The target is a bacterial response regulator's CheY-like receiver domain: MARILIAEDERDIRELIIFTLEFGGFQVLSATNGEEAVELARQHRPDLIILDVRMPKMTGYEACRLLKSQEETRSIPVVFLSAKGQEAEIRQGMEAGADAYILKPFAPDELIQQVRAILDRRTPTPR

The starting design is a 76-residue minibinder: LNRPPVYSKRERARFLAFMARILRISRGGVLFDMAERTFNFFGPIFLRSRETPEERREFEEKRRSFAEIRAERAAR

Folding the sequences together gives this model.
Amino acid sequence: MARILIAEDERDIRELIIFTLEFGGFQVLSATNGEEAVELARQHRPDLIILDVRMPKMTGYEACRLLKSQEETRSIPVVFLSAKGQEAEIRQGMEAGADAYILKPFAPDELIQQVRAILDRRTPTPR
Amino acid sequence: LNRPPVYSKRERARFLAFMARILRISRGGVLFDMAERTFNFFGPIFLRSRETPEERREFEEKRRSFAEIRAERAAR
């Protein structure tokens, strides 16, 4: 069962995403900011990380940069969740090494399919 | 892909209560739009599973609430 880390500071949006990912058959870890996301990723080595673009303390962009700079987490795929009008933040995240983005609002099947597609493309290197 | 697991009555009730809370606090924006899409996706799944008459009524009430709020937004 793949483990997904989701970082989203807005509780209700975070809970919607957790419900969706659990429906998709994933184990879910959650963080409320980018700093927590980086720490949980180091501790638990999830199979994929989902980061909202805008979060307090540490943005999704800053978290992605840290994750890709650290040897123990740089291989973990990163997906951004972004709102309309955040094209600059998306570009910065993709330049920092993010693997994909999903625009909010999204339907549950859109999220599940994107996560599965990224996990299926990943080589089975981390054993 | 695979058929999702059958949801328990408790899981369905928790979902509906969560939707009710969002409907009380949100009239638009990303939270509302996300909640509406989530409700529209899971509602038919719950109706195929093992809904009770109370669950069907509650589902229809929330569907109506999402629709009314969306109509109010469009009238602006």

The site on the target combines a hydrophobic helical face (I13, L16, F19, F23), an acidic rim (D12, E15, E22) and a loop, K104 to A107, that leads into a helix at P108. The binder covers it mainly with its first two helices. All structures and binding effects described here are computed, not measured. Each mutant is built on, and compared with, the best design so far, called the working design.

Binder R37, in the second helix, lies against target P105, F106 and A107. Does R37→M leave binding unchanged?

Yes, predicted binding is about the same, and the substitution is not kept. Methionine touches the same loop residues, which suggests that a long side chain can serve here without a charge.

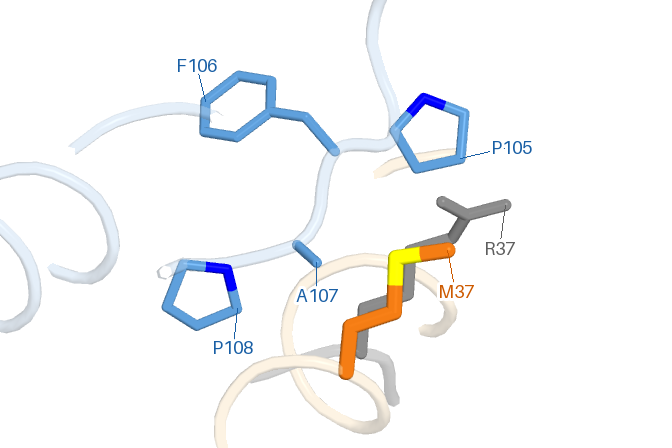
R37→M beside target P105, F106, A107 and P108, with the old side chain gray, the new one orange and target residues blue. Only one of the repeated predictions is pictured each time, with dashes for its possible hydrogen bonds; the text counts only contacts that most of the models share.

Binder L1 has no lasting contact with the target, while R21, in the first helix, forms salt bridges with target D12 and E15 close to the positive target R11. Would L1→P/R21→V disrupt binding?

No, modelled binding looks undisturbed, and the working design stays. Neither new residue holds a contact. Relief from charge repulsion may offset the lost salt bridges.

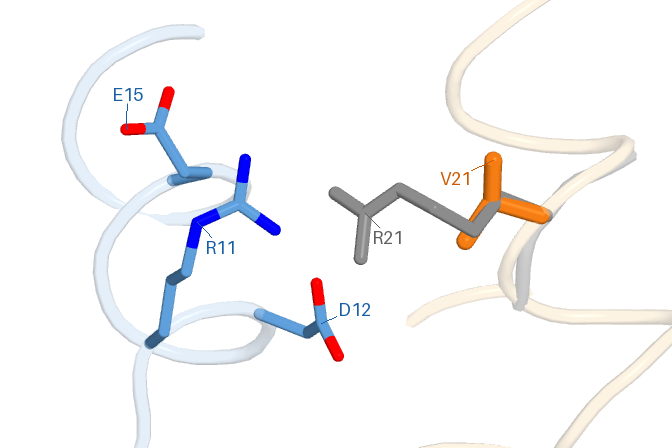
R21→V with target R11, D12 and E15.

Binder F18, in the first helix, rests on target D12, E15 and L16. Will the target be bound less tightly after F18→L?

No, it is predicted to be bound more tightly, and this becomes the working design. Leucine keeps target E15 and L16 but leaves D12, and binder R14 gains a salt bridge with target E22. A smaller side chain may fit beside the acidic rim more easily than an aromatic ring.

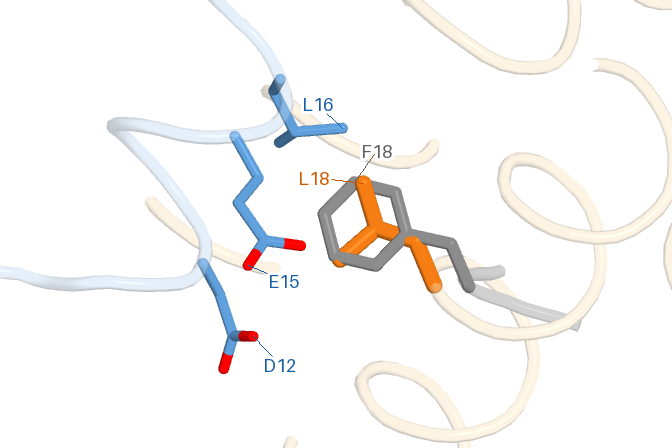
F18→L with target D12, E15 and L16.

In the binder's second helix, L31 touches target D12 and D33 touches target P105. If the binder carried L31→F/D33→M, would its binding get stronger?

No, predicted binding weakens greatly, and the mutant is dropped. It cannot be placed reliably on the target, so its contacts are unknown. The ring may be too bulky for position 31, but either substitution could be responsible.

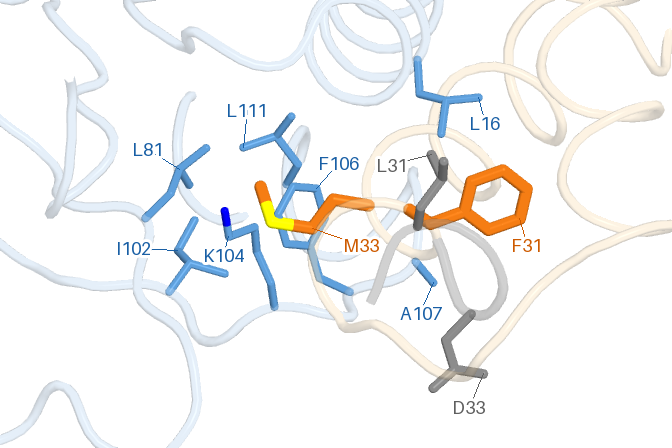
L31→F/D33→M laid onto the earlier design's pose, with target residues including L16, K104 and F106.

On that same helix, binder A35 grazes target L16, while binder R37 lies along target P105 to A107 and now hydrogen-bonds to the P105 backbone. Does A35→Q/R37→L weaken binding?

Yes, severely in the prediction, and the pair is discarded. No dependable bound arrangement emerges. Since methionine was tolerated at 37, a larger polar residue crowding target L16 is a plausible cause, although the shorter, branched leucine may also suit the loop poorly.

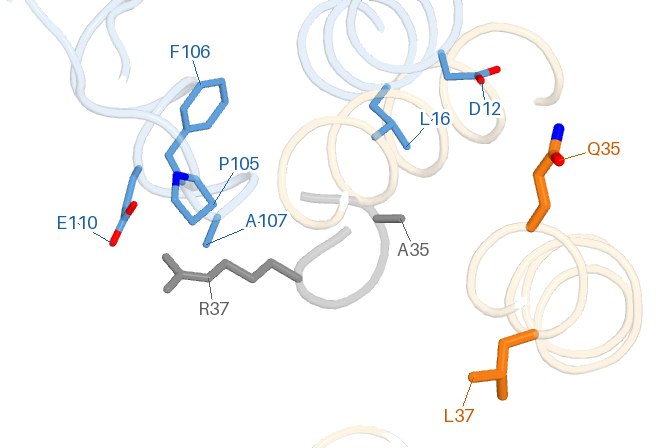
A35→Q/R37→L laid onto the earlier design's pose, with target residues including L16, P105, F106 and A107.

R3, in the binder's opening loop, has no regular partner on the target. Does R3→L leave binding unchanged?

Yes, computed binding is essentially unchanged, so the working design stands. Leucine finds no regular partner either, which probably explains why the swap matters so little.

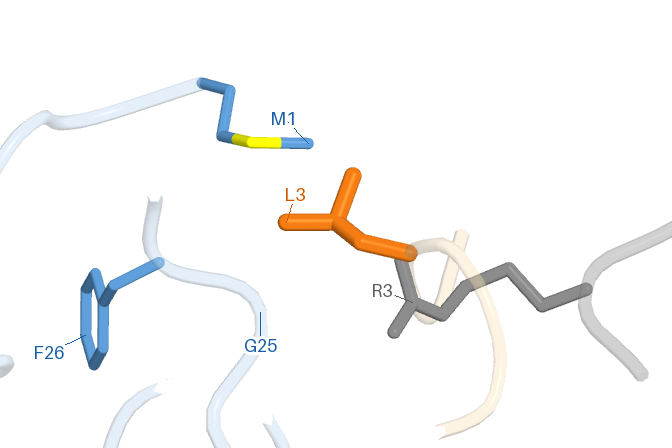
R3→L with target M1, G25 and F26, the old binder laid onto the new pose.

Binder R37 lines the target loop and bonds to its backbone, and neighbouring T38 sits against target L16 and P108. Would R37→F/T38→F disrupt binding?

Yes, predicted binding falls, and neither substitution is kept. F37 retains the loop packing without the hydrogen bond. F38 additionally reaches target T20 and F106, while binder F42 loses target T20. The missing bond or crowding between rings could outweigh the added contact.

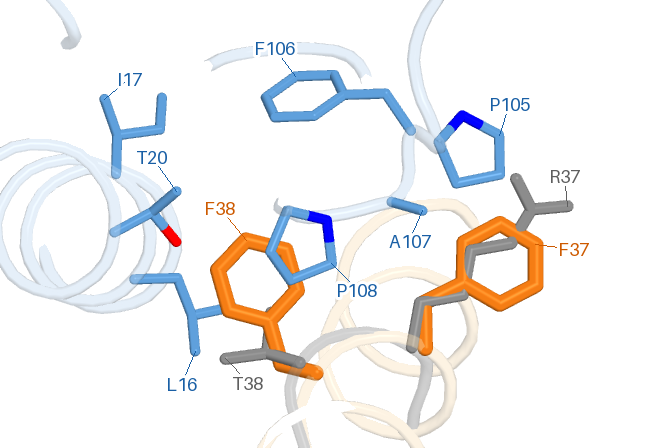
R37→F/T38→F with target residues including L16, T20, P105, F106 and P108.

Binder I22, in the first helix, meets target D12 and L16, and binder F42, in the second, nestles among target F19, T20, F23 and P108. Will the target be bound less tightly after I22→L/F42→Y?

Yes, less tightly in the model, so the mutant is set aside. L22 keeps the same partners, but Y42 loses target T20. Nearby packing shifts both ways: binder L18 trades target E15 for F19, for example, and binder F41 leaves target F23. The tyrosine hydroxyl may be unwelcome in this hydrophobic patch, though its effect is not isolated.

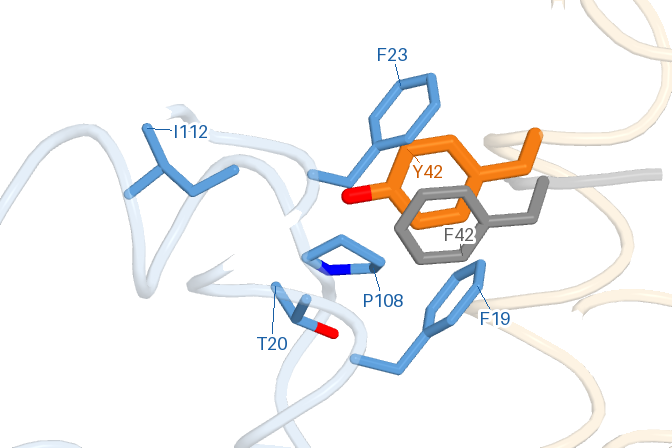
F42→Y with target F19, T20, F23, P108 and I112.

Binder I22 still lies against target D12 and L16. If the binder carried I22→S, would its binding get stronger?

No, it is expected to stay about the same, and isoleucine remains. Serine only brushes target L16, and binder L18 shifts from target L16 to F19. Binder R21 gains packing with target D12, as does binder L31 with target I13, so neighbours may compensate for the lost bulk.

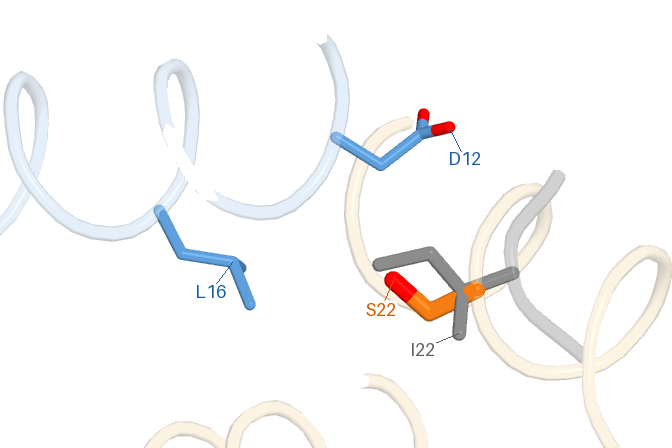
I22→S with target D12 and L16.

Binder M19, in the first helix, skims target L16, near the contacts of binder I22 with target D12 and L16. Does M19→Q/I22→R weaken binding?

Yes, the predicted loss is large, and the pair is dropped. Q19 still skims target L16, while binder R22 forms salt bridges with target D12 and E15 and a hydrogen bond to the D12 backbone. However, binder L18 loses target E15 and L16, and binder F42 loses target T20. The new polar bonds may not repay the disturbed packing, and either substitution could contribute.

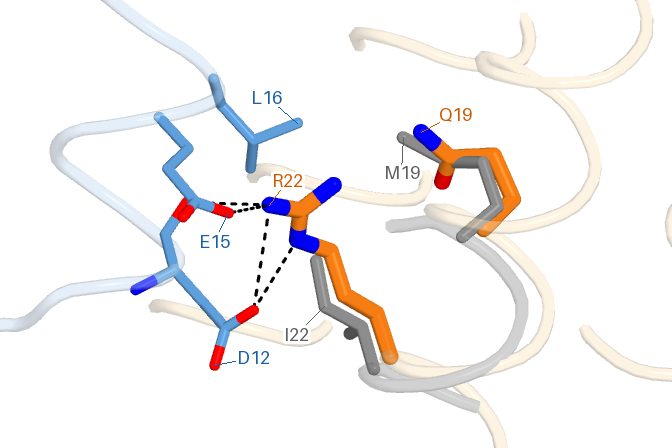
M19→Q/I22→R with target D12, E15 and L16.

Binder T38 sits against target L16 and P108. Does T38→S leave binding unchanged?

Yes, modelled binding hardly moves, and threonine stays. Serine touches both residues only lightly, so threonine's extra methyl group seems to contribute little.

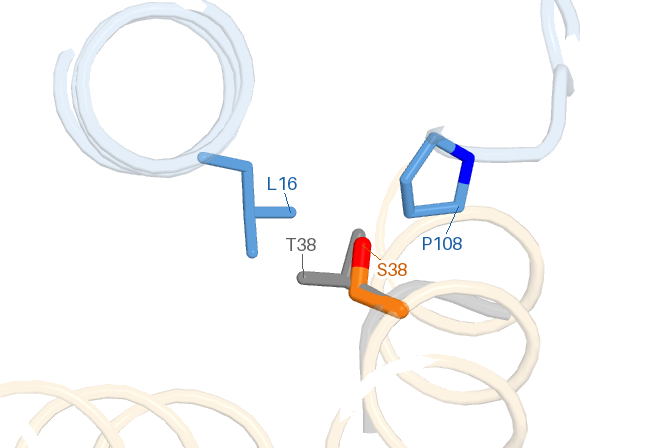
T38→S with target L16 and P108.

Binder R3 makes no lasting contact, and binder E11, in the first helix, just reaches target F19. Would R3→L/E11→R disrupt binding?

No, it enhances predicted binding, and both substitutions enter the working design. L3 still lacks a steady partner, binder R11 brushes target F19, E22 and F23, and binder L31 gains target I13. R3→L alone was neutral, which points to E11→R or the combination. A positive charge probably suits the surroundings of target E22 better than a negative one.

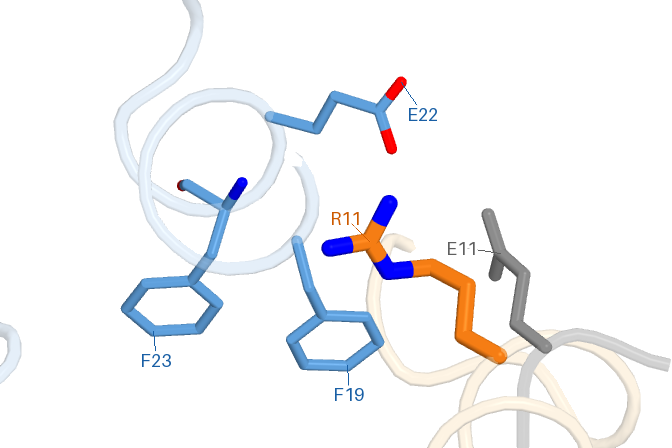
E11→R with target F19, E22 and F23.

Binder V30, in the second helix, leans on target K104. Will the target be bound less tightly after V30→W?

Yes, far less tightly by prediction, so valine is retained. Tryptophan touches target I13 and P105 as well as K104. These contacts do not explain the loss, though so large a ring may strain the fit.

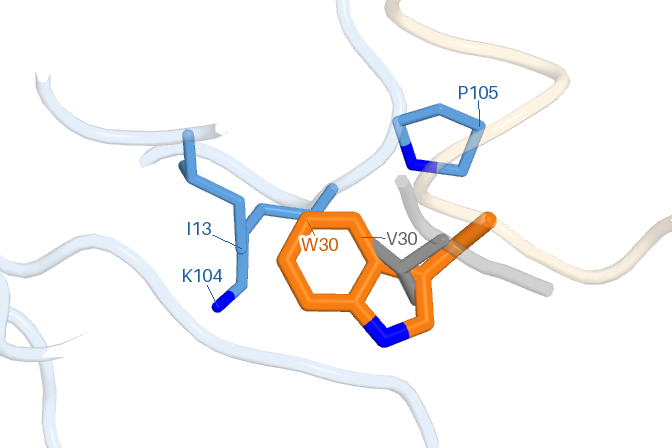
V30→W with target I13, K104 and P105.

Binder A71 lies in the third helix, away from the interface. If the binder carried A71→R, would its binding get stronger?

No, computed binding stays about level, and the substitution is not carried forward. Arginine also appears out of the target's reach. Binder P4 picks up target F23, with no evident benefit.

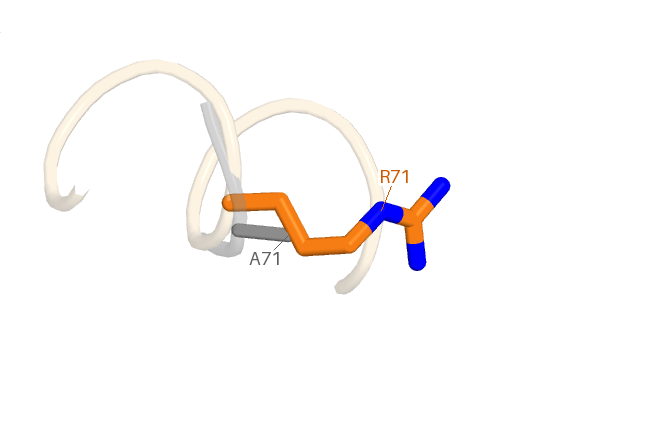
A71→R, with no target residue close enough to draw.

Y7, in the binder's opening loop, rests on target F23. Does Y7→M weaken binding?

No, it greatly strengthens predicted binding, and the mutant becomes the working design. Methionine contacts both target F19 and F23. Binder L1 now meets target D109 and Q113, and binder L3 meets target F23. The flexible, nonpolar side chain may let the whole loop settle. That apparently outweighs the contacts lost by binder F41 and F46 and the broken salt bridge between binder R21 and target E15.

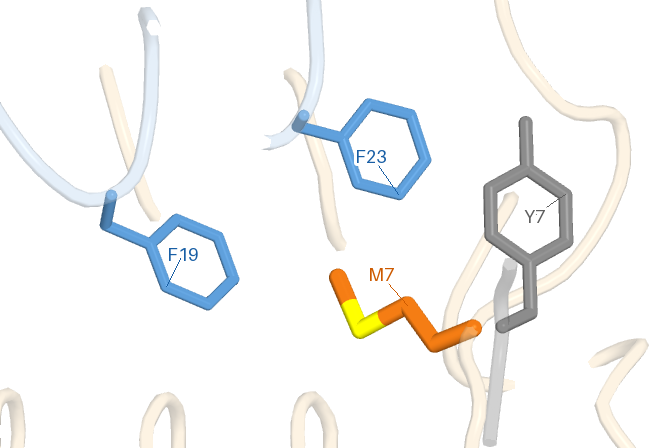
Y7→M with target F19 and F23.

Binder F15, in the first helix, lies against target F19. Does F15→L leave binding unchanged?

Yes, predicted binding is much the same, and phenylalanine stays. Leucine keeps the contact, binder R11 settles more firmly against target F19, and binder R14 loses its salt bridge with target E22. Position 15 seems not to require an aromatic ring.

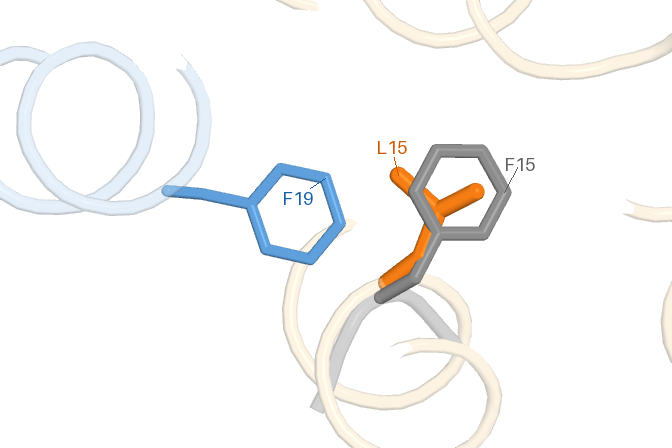
F15→L with target F19.

The best design of the series, predicted to bind far better than the start, carries R3→L/Y7→M/E11→R/F18→L: LNLPPVMSKRRRARFLALMARILRISRGGVLFDMAERTFNFFGPIFLRSRETPEERREFEEKRRSFAEIRAERAAR

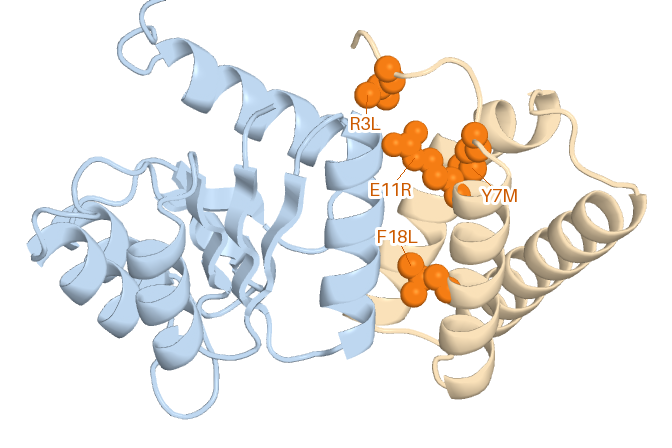
The whole final complex, with the target pale blue, the binder pale orange and side chains that differ from the start as orange spheres.

Against this target, the predictions favor well-fitted nonpolar cover for L16, F19, F23 and P108. On the binder, that means methionine at 7, leucine at 18, phenylalanine or leucine at 15, and phenylalanine kept at 42, with the opening loop extending the packing toward target I112. Binder V30, M34 and R37 line the target loop, and methionine also serves at 37. Near target E22, positive charge appears favored, supplied by binder R11 and R14. Binder positions 22 and 38 each tolerate serine.

The predictions argue against tryptophan at binder position 30. They also disfavor the paired substitutions that bring aromatic rings to 31, 37 or 38, or larger or more polar side chains to 19, 22, 35 or 42, although individual blame there is uncertain. Added bulk and new salt bridges do not by themselves improve modelled binding, which seems to depend more on how the surrounding hydrophobic surface fits.